User: The target here is ribosome-binding factor A from Chloroflexota, possibly one domain of it, and the binder is a 64-residue minibinder.
Target sequence: MVTRRQKRVSELIRQEIGDLLERKVADPRLHLVTVTEVEISPDLRHARVYVSLIGSQEERQRALESLRHATGFFRHELASRLTLRYVPDLTFYLDDSLERGERIGRLLEEIQRARAQPPESGSQGGNE
Starting binder sequence: SEAERQARILELARQTKKVHTQILGKHKEYMALGGKSKELARQIMELFLEHARLKRQFLAVVAQ

Structure prediction before any mutation:
């Protein structure tokens, strides 16, 4: 059973990790990662952080690895942002809900195959 | 300038994640309706295509 305090702390952690992914991470590809859910233990010492990334299976796995290696960074930043007495241990998991949908999964695979083709060289994110 | 490049990276990431969030919301709605809405499936496909365009632009700026 999830208490009201667990729900509040989980939502706070979700928001703060989302902000860190948007603004503070060194790996620019992690800016594209979205936190979908946080589950915190009843004692508030362990948090499971579920993340989503639209991309190839390789891209999603590399992002998960990067998050795992950056756990210390996230815990350090949470310590300065939260008023909690204990900073929970964090474990990151992929949220694969989009990939598990039968029709949507096929569509996602087609888009990713098309993206893997070399794009026309005239398309660039230049200085504007 | 490097500052302008970094600002562009962050803006493209923001736009890409906004579309990602729309996809997650539409997909949740689609599944709640039993995965049968052709209109929601079409909207989700269009959002995936837009996400792919933005991500391509993002990666191009990152590679500069």
């Amino acid at each position: 059973m999830v208490t009201r305090r667990q729900k509040r702390v989980s939502e706070l952690i979700r928001q703060e990790i989302g902000d860190l992914l948007e603004r503070k991470v060194a790996d620019p590809r992690l800016h594209l990662v979205t936190v979908t859910e946080v589950e915190i233990s009843p004692d508030l010492r362990h948090a499971r952080v579920y993340v989503s990334l639209i991309g190839s299976q390789e891209e999603r796995q590399r992002a998960l690895e990067s998050l795992r290696h950056a756990t210390g960074f996230f815990r350090h930043e949470l310590a300065s942002r939260l008023t909690l007495r204990y900073v929970p241990d964090l474990t990151f998991y992929l949220d694969d809900s989009l990939e598990r949908g039968e029709r949507i999964g096929r569509l996602l695979e087609e888009i990713q195959r098309a993206r893997a083709q070399p794009p026309e060289s005239g398309s660039q994110g230049g200085n504007e | 300038s490097e500052a302008e490049r970094q600002a562009r990276i962050l803006e493209l990431a923001r736009q890409t994640k906004k579309v990602h969030t729309q996809i997650l919301g539409k997909h949740k709605e689609y599944m709640a309706l039993g995965g049968k809405s052709k209109e929601l499936a079409r909207q989700i496909m269009e959002l995936f295509l837009e996400h792919a365009r933005l991500k391509r632009q993002f990666l191009a700026v990152v590679a500069q």
What is this target, and where does the binder sit on it?

Advisor: It is a bacterial protein that helps the small ribosomal subunit mature. The binder lays two helices across a mostly greasy site. Binder helix 1 runs past target residues His31, Leu32, Thr34, Ser52 and Leu98, with Leu24 and His27 on Leu98. Binder helix 2 puts Phe48 against target Ile54, Ile104, Leu108 and Ile111, and Phe58 against target Pro28 and Leu32. Among these apolar contacts, binder Lys55 forms a salt bridge with target Glu59 and hydrogen-bonds to the backbone of target Ile54.

User: How are the effects of edits known?

Advisor: They are computed, not measured: a model predicts each structure, and its rating of the interface stands in for binding. Each mutant is compared with the template, the best design so far, which at first is the starting binder.

User: Take tyrosine in place of Val61, near the end of binder helix 2. Is this mutant predicted to strengthen or weaken binding?

Advisor: Predicted to weaken it, by a large margin, so the template stays. Val61 has no steady contact with the target, and the mutant has no reliable placement from which to read new ones. The contacts therefore don't explain the loss; tyrosine's much greater bulk may be hard to accommodate, but that is an inference.

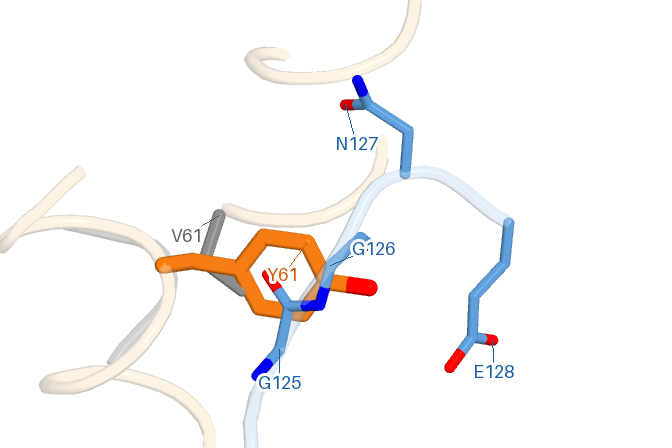
Tyrosine in place of Val61, laid onto the template's pose, with the old side chain gray, the new one orange and target residues Gly125, Gly126, Asn127 and Glu128 blue. Throughout, dashed lines are the polar contacts of just the one model drawn; some don't hold up in repeat predictions, and the text doesn't count them.

User: Does serine in place of Gln57, also in helix 2, impair predicted binding?

Advisor: Yes, it is predicted to be badly impaired, and the template is unchanged. Gln57 doesn't steadily touch the target either, and the model can't place the mutant dependably. No lost contact accounts for this. Serine suits a helix less well than glutamine, which may contribute.

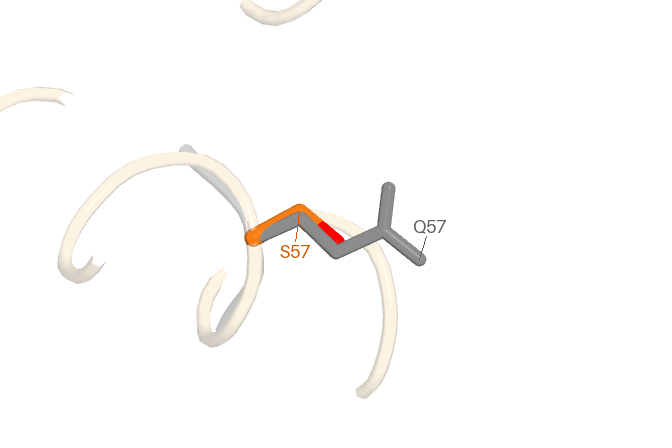
Serine in place of Gln57, laid onto the template's pose, with no target residue close enough to draw.

User: Next, a double edit where the loop meets helix 2: aspartate in place of Ser37 and proline in place of Lys38. What is the predicted consequence?

Advisor: Improvement. This predicted gain makes the double mutant the new template. Neither position touches the target before or after, so the contacts don't explain it. Rigid proline may steady the turn into helix 2, but the two edits came together and their shares are unknown.

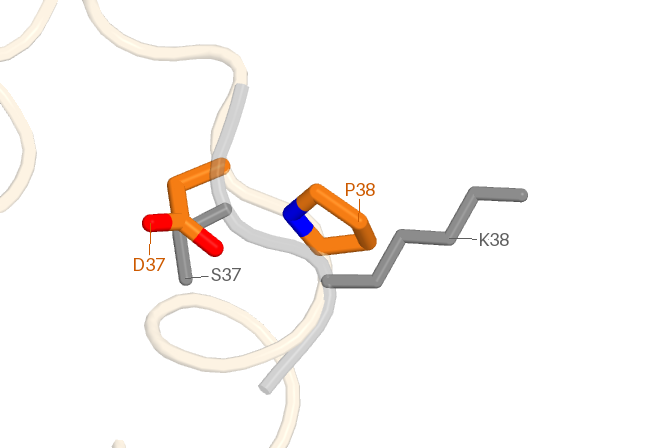
Aspartate in place of Ser37 and proline in place of Lys38, with no target residue close enough to draw.

User: With those two carried forward, is tyrosine in place of Leu49, in helix 2, predicted to strengthen or weaken binding?

Advisor: Predicted to strengthen it, and this mutant becomes the template. Leu49 packs against target Ile111. Tyr49 keeps that contact and adds target Ala116, Gln117 and Pro118. The larger aromatic side chain probably helps by covering more of the target, though this doesn't show how much each added contact matters.

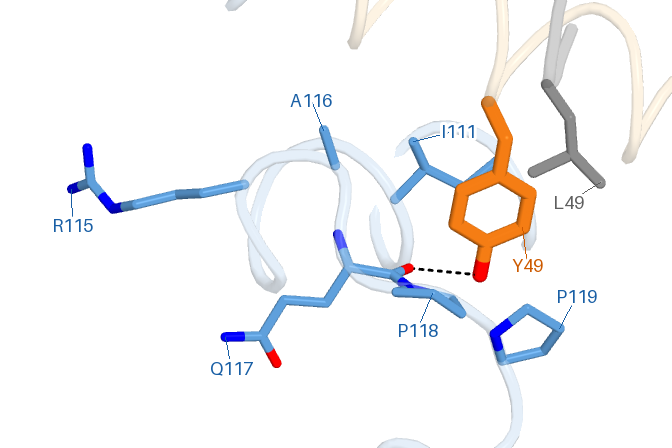
Tyrosine in place of Leu49, beside target residues Ile111, Arg115, Ala116, Gln117, Pro118 and Pro119.

User: Does valine in place of that Tyr49 impair predicted binding?

Advisor: Yes, binding is predicted to be weaker, and Tyr49 stays in the template. Valine keeps only a marginal touch on target Ile111 and loses Ala116, Gln117 and Pro118. It is apolar but short, so lost reach is a plausible reason.

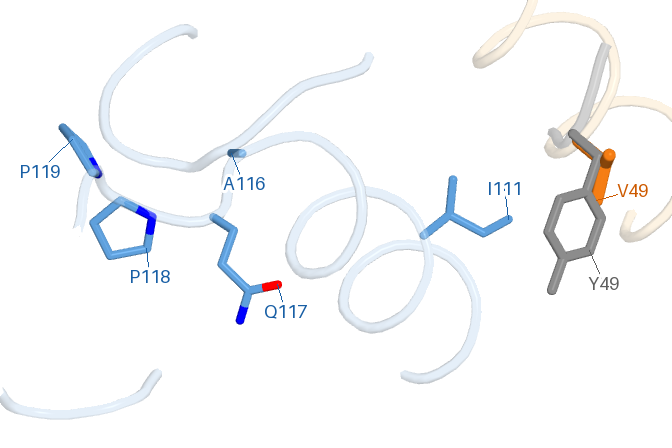
Valine in place of Tyr49, beside target residues Ile111, Ala116, Gln117, Pro118 and Pro119.

User: Threonine in place of Phe58, towards the end of helix 2: the predicted consequence?

Advisor: Decline, and a large one in the prediction; the template stands. Phe58 packs on target Pro28, Arg29 and Leu32, while the mutant has no trustworthy pose. Threonine is smaller and more polar, so it probably can't fill the space the phenyl ring occupies.

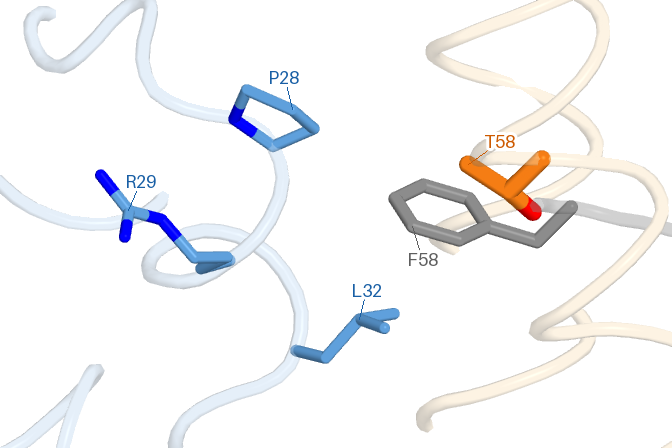
Threonine in place of Phe58, beside target residues Pro28, Arg29 and Leu32.

User: Now two edits together: phenylalanine in place of Lys17 in helix 1, and glutamate in place of Arg53 in helix 2. Is the mutant predicted to strengthen or weaken binding?

Advisor: Predicted to weaken it greatly, so neither edit is kept. Lys17 packs on target His31 and Leu32 and hydrogen-bonds to the backbone of target Val33. Phe17 instead rests on target Thr34 and can't replace that hydrogen bond. This may be part of the loss, but position 53, which touches nothing on the target in either form, changed too, so the blame can't be assigned.

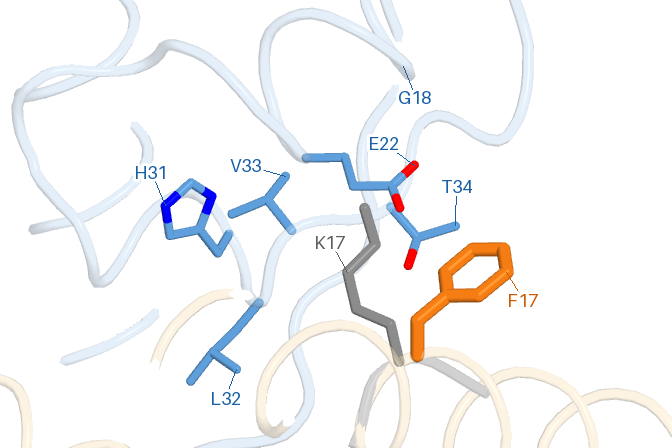
Phenylalanine in place of Lys17, beside target residues Gly18, Glu22, His31, Leu32, Val33 and Thr34.

User: Back at position 49, does alanine in place of Tyr49 impair predicted binding?

Advisor: No, predicted binding is left about intact, and the template keeps Tyr49. Ala49 has no steady contact with the target, and contacts from binder His27, Met45 and Phe48 also thin out. Binder Arg14 gains a salt bridge with target Glu22, which may offset some of this. Tyrosine's extra contacts therefore look helpful rather than essential, and why valine fares worse than alanine isn't clear from the contacts.

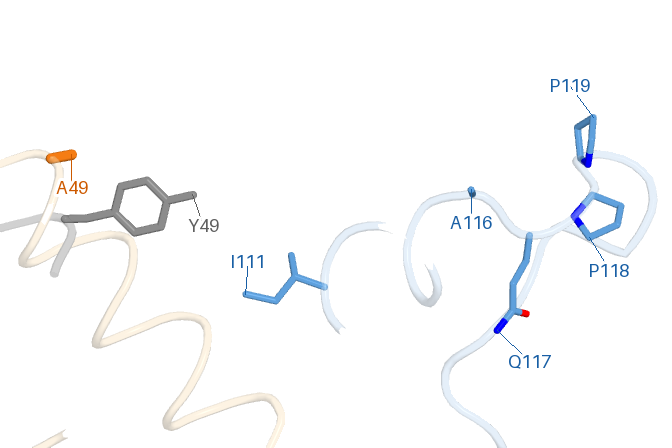
Alanine in place of Tyr49, beside target residues Ile111, Ala116, Gln117, Pro118 and Pro119.

User: Another pair: tyrosine in place of Leu10, in helix 1, and tryptophan in place of Val62, near the end of helix 2. A verdict on the predicted consequence?

Advisor: Decline, so the template is retained against this predicted loss. Leu10 packs on target His31, but Tyr10 moves to target Arg23. Val62 touches target Pro28, and Trp62 adds Ala26 and His31. More contact at position 62 doesn't rescue the pair; the lost Leu10 contact may matter, but the edits weren't separated.

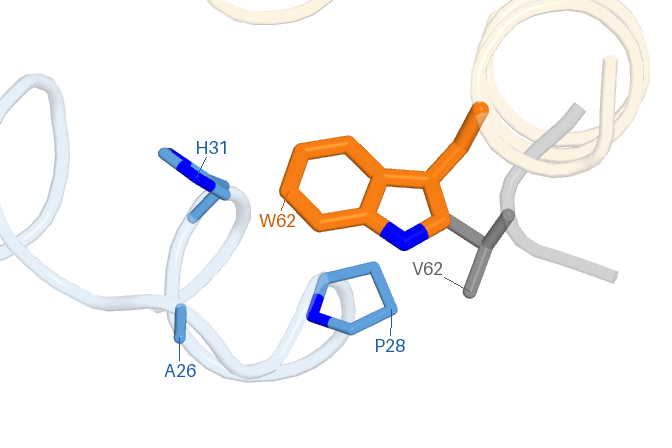
Tryptophan in place of Val62, beside target residues Ala26, Pro28 and His31.

User: Is asparagine in place of Ile23, in the middle of helix 1, predicted to strengthen or weaken binding?

Advisor: Predicted to weaken it severely; the template is unchanged. Ile23 packs on target Ile54 and Leu98, and the mutant's pose is too uncertain to read. Asparagine is polar, and burying it against two greasy residues is probably costly.

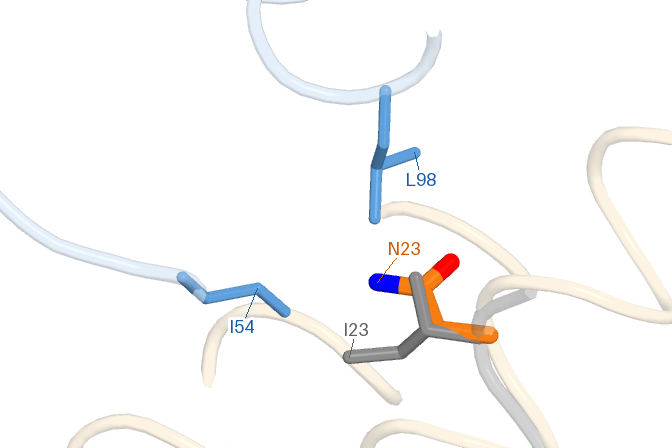
Asparagine in place of Ile23, beside target residues Ile54 and Leu98.

User: Does glutamate in place of Phe58 impair predicted binding?

Advisor: Yes, severely by prediction, and Phe58 remains. The template's ring sits on target Pro28, Arg29 and Leu32, whereas the glutamate mutant can't be placed with confidence. A nearby arginine might seem to welcome an acid, but the charge probably doesn't make up for the lost apolar bulk.

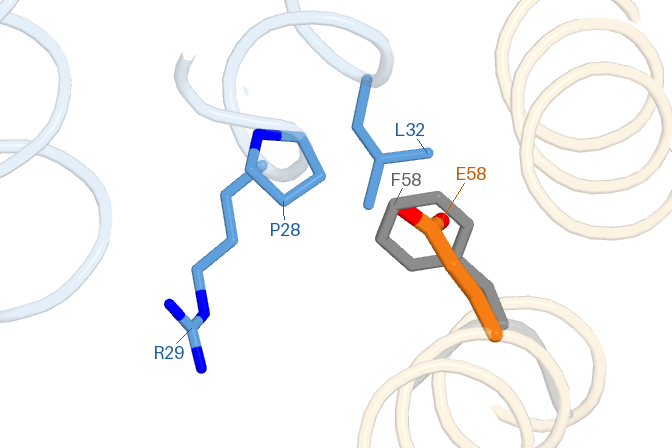
Glutamate in place of Phe58, laid onto the template's pose, beside target residues Pro28, Arg29 and Leu32.

User: And leucine in place of Lys55, in helix 2: the predicted consequence?

Advisor: Decline, again predicted to be large, and the template keeps Lys55. That lysine packs on target Leu32, hydrogen-bonds to the backbone of target Ile54 and pairs with target Glu59. The mutant gives no dependable pose. Leucine has neither charge nor hydrogen-bonding ability, so it likely leaves Glu59 unanswered.

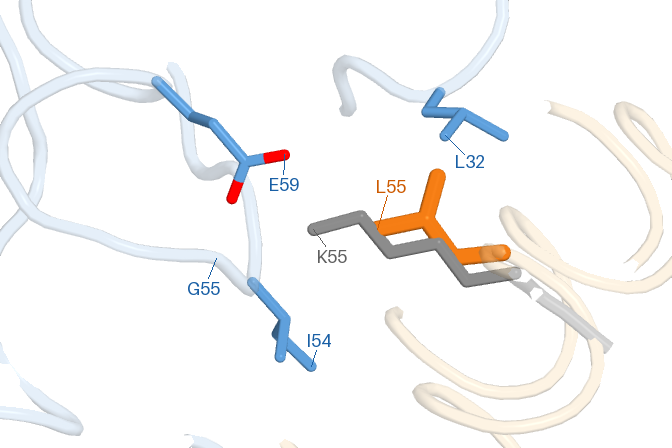
Leucine in place of Lys55, laid onto the template's pose, beside target residues Leu32, Ile54, Gly55 and Glu59.

User: Is leucine in place of Phe48, in helix 2, predicted to strengthen or weaken binding?

Advisor: Neither; predicted binding stays about the same, and the template is kept. Phe48 packs on target Ile54, Ile104, Leu108 and Ile111. Leu48 keeps the last two and picks up Leu107, while binder Arg14 gains a salt bridge with target Glu22. Leucine is also greasy, which probably explains why it is tolerated.

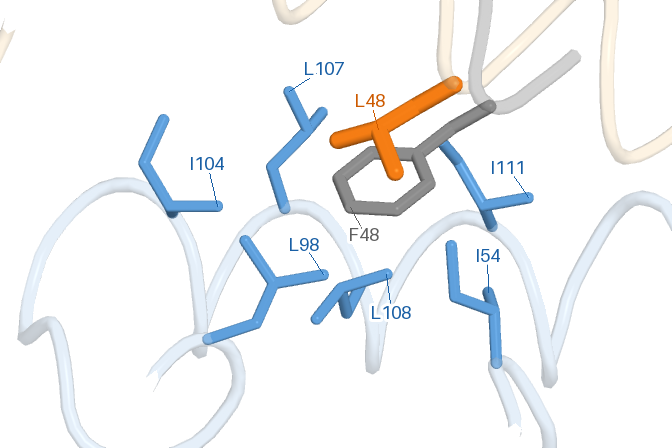
Leucine in place of Phe48, beside target residues Ile54, Leu98, Ile104, Leu107, Leu108 and Ile111.

User: Does glutamine in place of Met45, one turn earlier in helix 2, impair predicted binding?

Advisor: Yes, heavily in the prediction, so the template stays. Met45 packs on target Leu107, and the mutant has no firm placement. The two side chains are similar in length, so glutamine's polarity beside a leucine is the likelier problem.

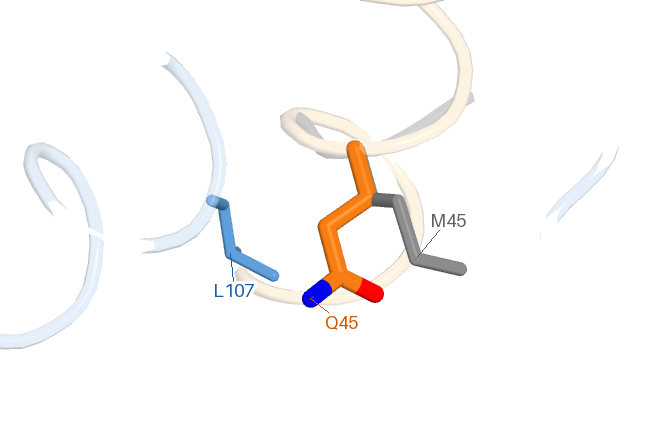
Glutamine in place of Met45, laid onto the template's pose, beside target residue Leu107.

User: Two edits in helix 1: asparagine in place of Leu24 and tyrosine in place of His27. A verdict on the predicted consequence?

Advisor: Decline; with weaker predicted binding, the pair isn't adopted. Asn24 only grazes target Leu98, where Leu24 packs. Tyr27 keeps Leu98 but loses target Ile104. Binder Lys17 gains a hydrogen bond to the backbone of target His31, while binder His20 loses one to target Thr34. Polar asparagine in a greasy spot may be at fault, but the pair can't settle it.

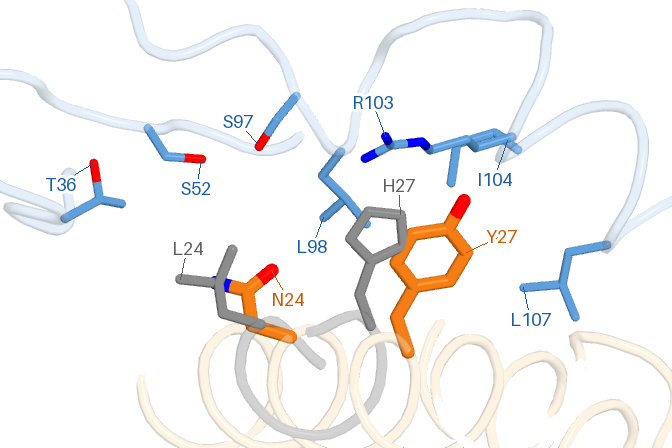
Asparagine in place of Leu24 and tyrosine in place of His27, beside target residues Thr36, Ser52, Ser97, Leu98, Arg103, Ile104 and Leu107.

User: Is glutamate in place of Arg56, in helix 2, predicted to strengthen or weaken binding?

Advisor: Predicted to strengthen it, and this mutant is the new template. Arg56 has only a slight brush with target Arg115, a residue of like charge. Glu56 packs on Arg115 and forms a salt bridge with it. Replacing repulsion with attraction is the likely reason.

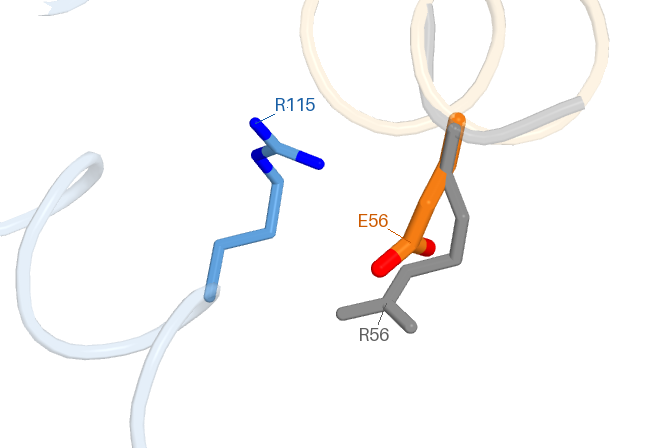
Glutamate in place of Arg56, beside target residue Arg115.

User: With Glu56 in place, does a double edit in helix 2, glutamine in place of Ala52 and tyrosine in place of Lys55, impair predicted binding?

Advisor: Yes, by a wide predicted margin, and the template is unchanged. Gln52 loses Ala52's contact with target Arg115. Tyr55 still packs on target Leu32 and hydrogen-bonds to target Glu59, but the salt bridge and the bond to Ile54's backbone are gone. Losing lysine's charge probably hurts, though the share due to position 52 is unknown.

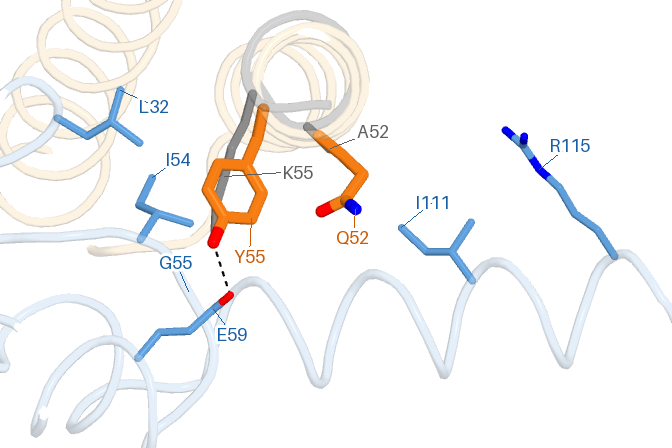
Glutamine in place of Ala52 and tyrosine in place of Lys55, beside target residues Leu32, Ile54, Gly55, Glu59, Ile111 and Arg115.

User: Which design is best overall, then?

Advisor: It is the template carrying Asp37, Pro38, Tyr49 and Glu56, predicted to bind far better than the starting binder.
Final binder sequence: SEAERQARILELARQTKKVHTQILGKHKEYMALGGKDPELARQIMELFYEHARLKEQFLAVVAQ

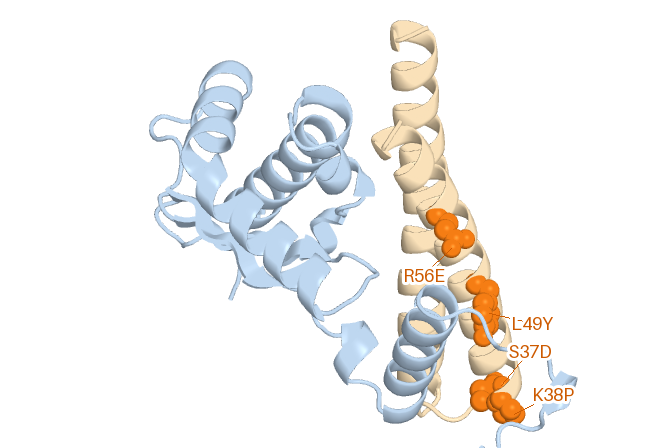
The whole final complex, target pale blue and binder pale orange, with the side chains that differ from the start as orange spheres.

User: What does this target want from a binder?

Advisor: The predictions favor greasy side chains over its apolar patch. Ile23 faces target Ile54 and Leu98, and Met45 faces Leu107; a polar replacement at either is predicted to be very costly. Position 48 accepts phenylalanine or leucine about equally. Position 58 favors a large aromatic against Pro28, Arg29 and Leu32, and neither threonine nor glutamate serves.

Charge pays where it meets its opposite. Lys55 suits target Glu59 and the Ile54 backbone: leucine fails there, and tyrosine fails alongside a change at 52. Glu56 suits target Arg115, where arginine is a poorer match.

At position 49, tyrosine is favored over leucine and valine, but alanine comes out about level, so its contacts aren't decisive. Keeping Leu10, Lys17, Leu24, His27 and Val62 is the cautious choice, since they were changed only in pairs that lost. Asp37 with Pro38 is favored as a pair. Finally, avoid treating positions without contacts as free: edits at Gln57 and Val61 are predicted to be very harmful.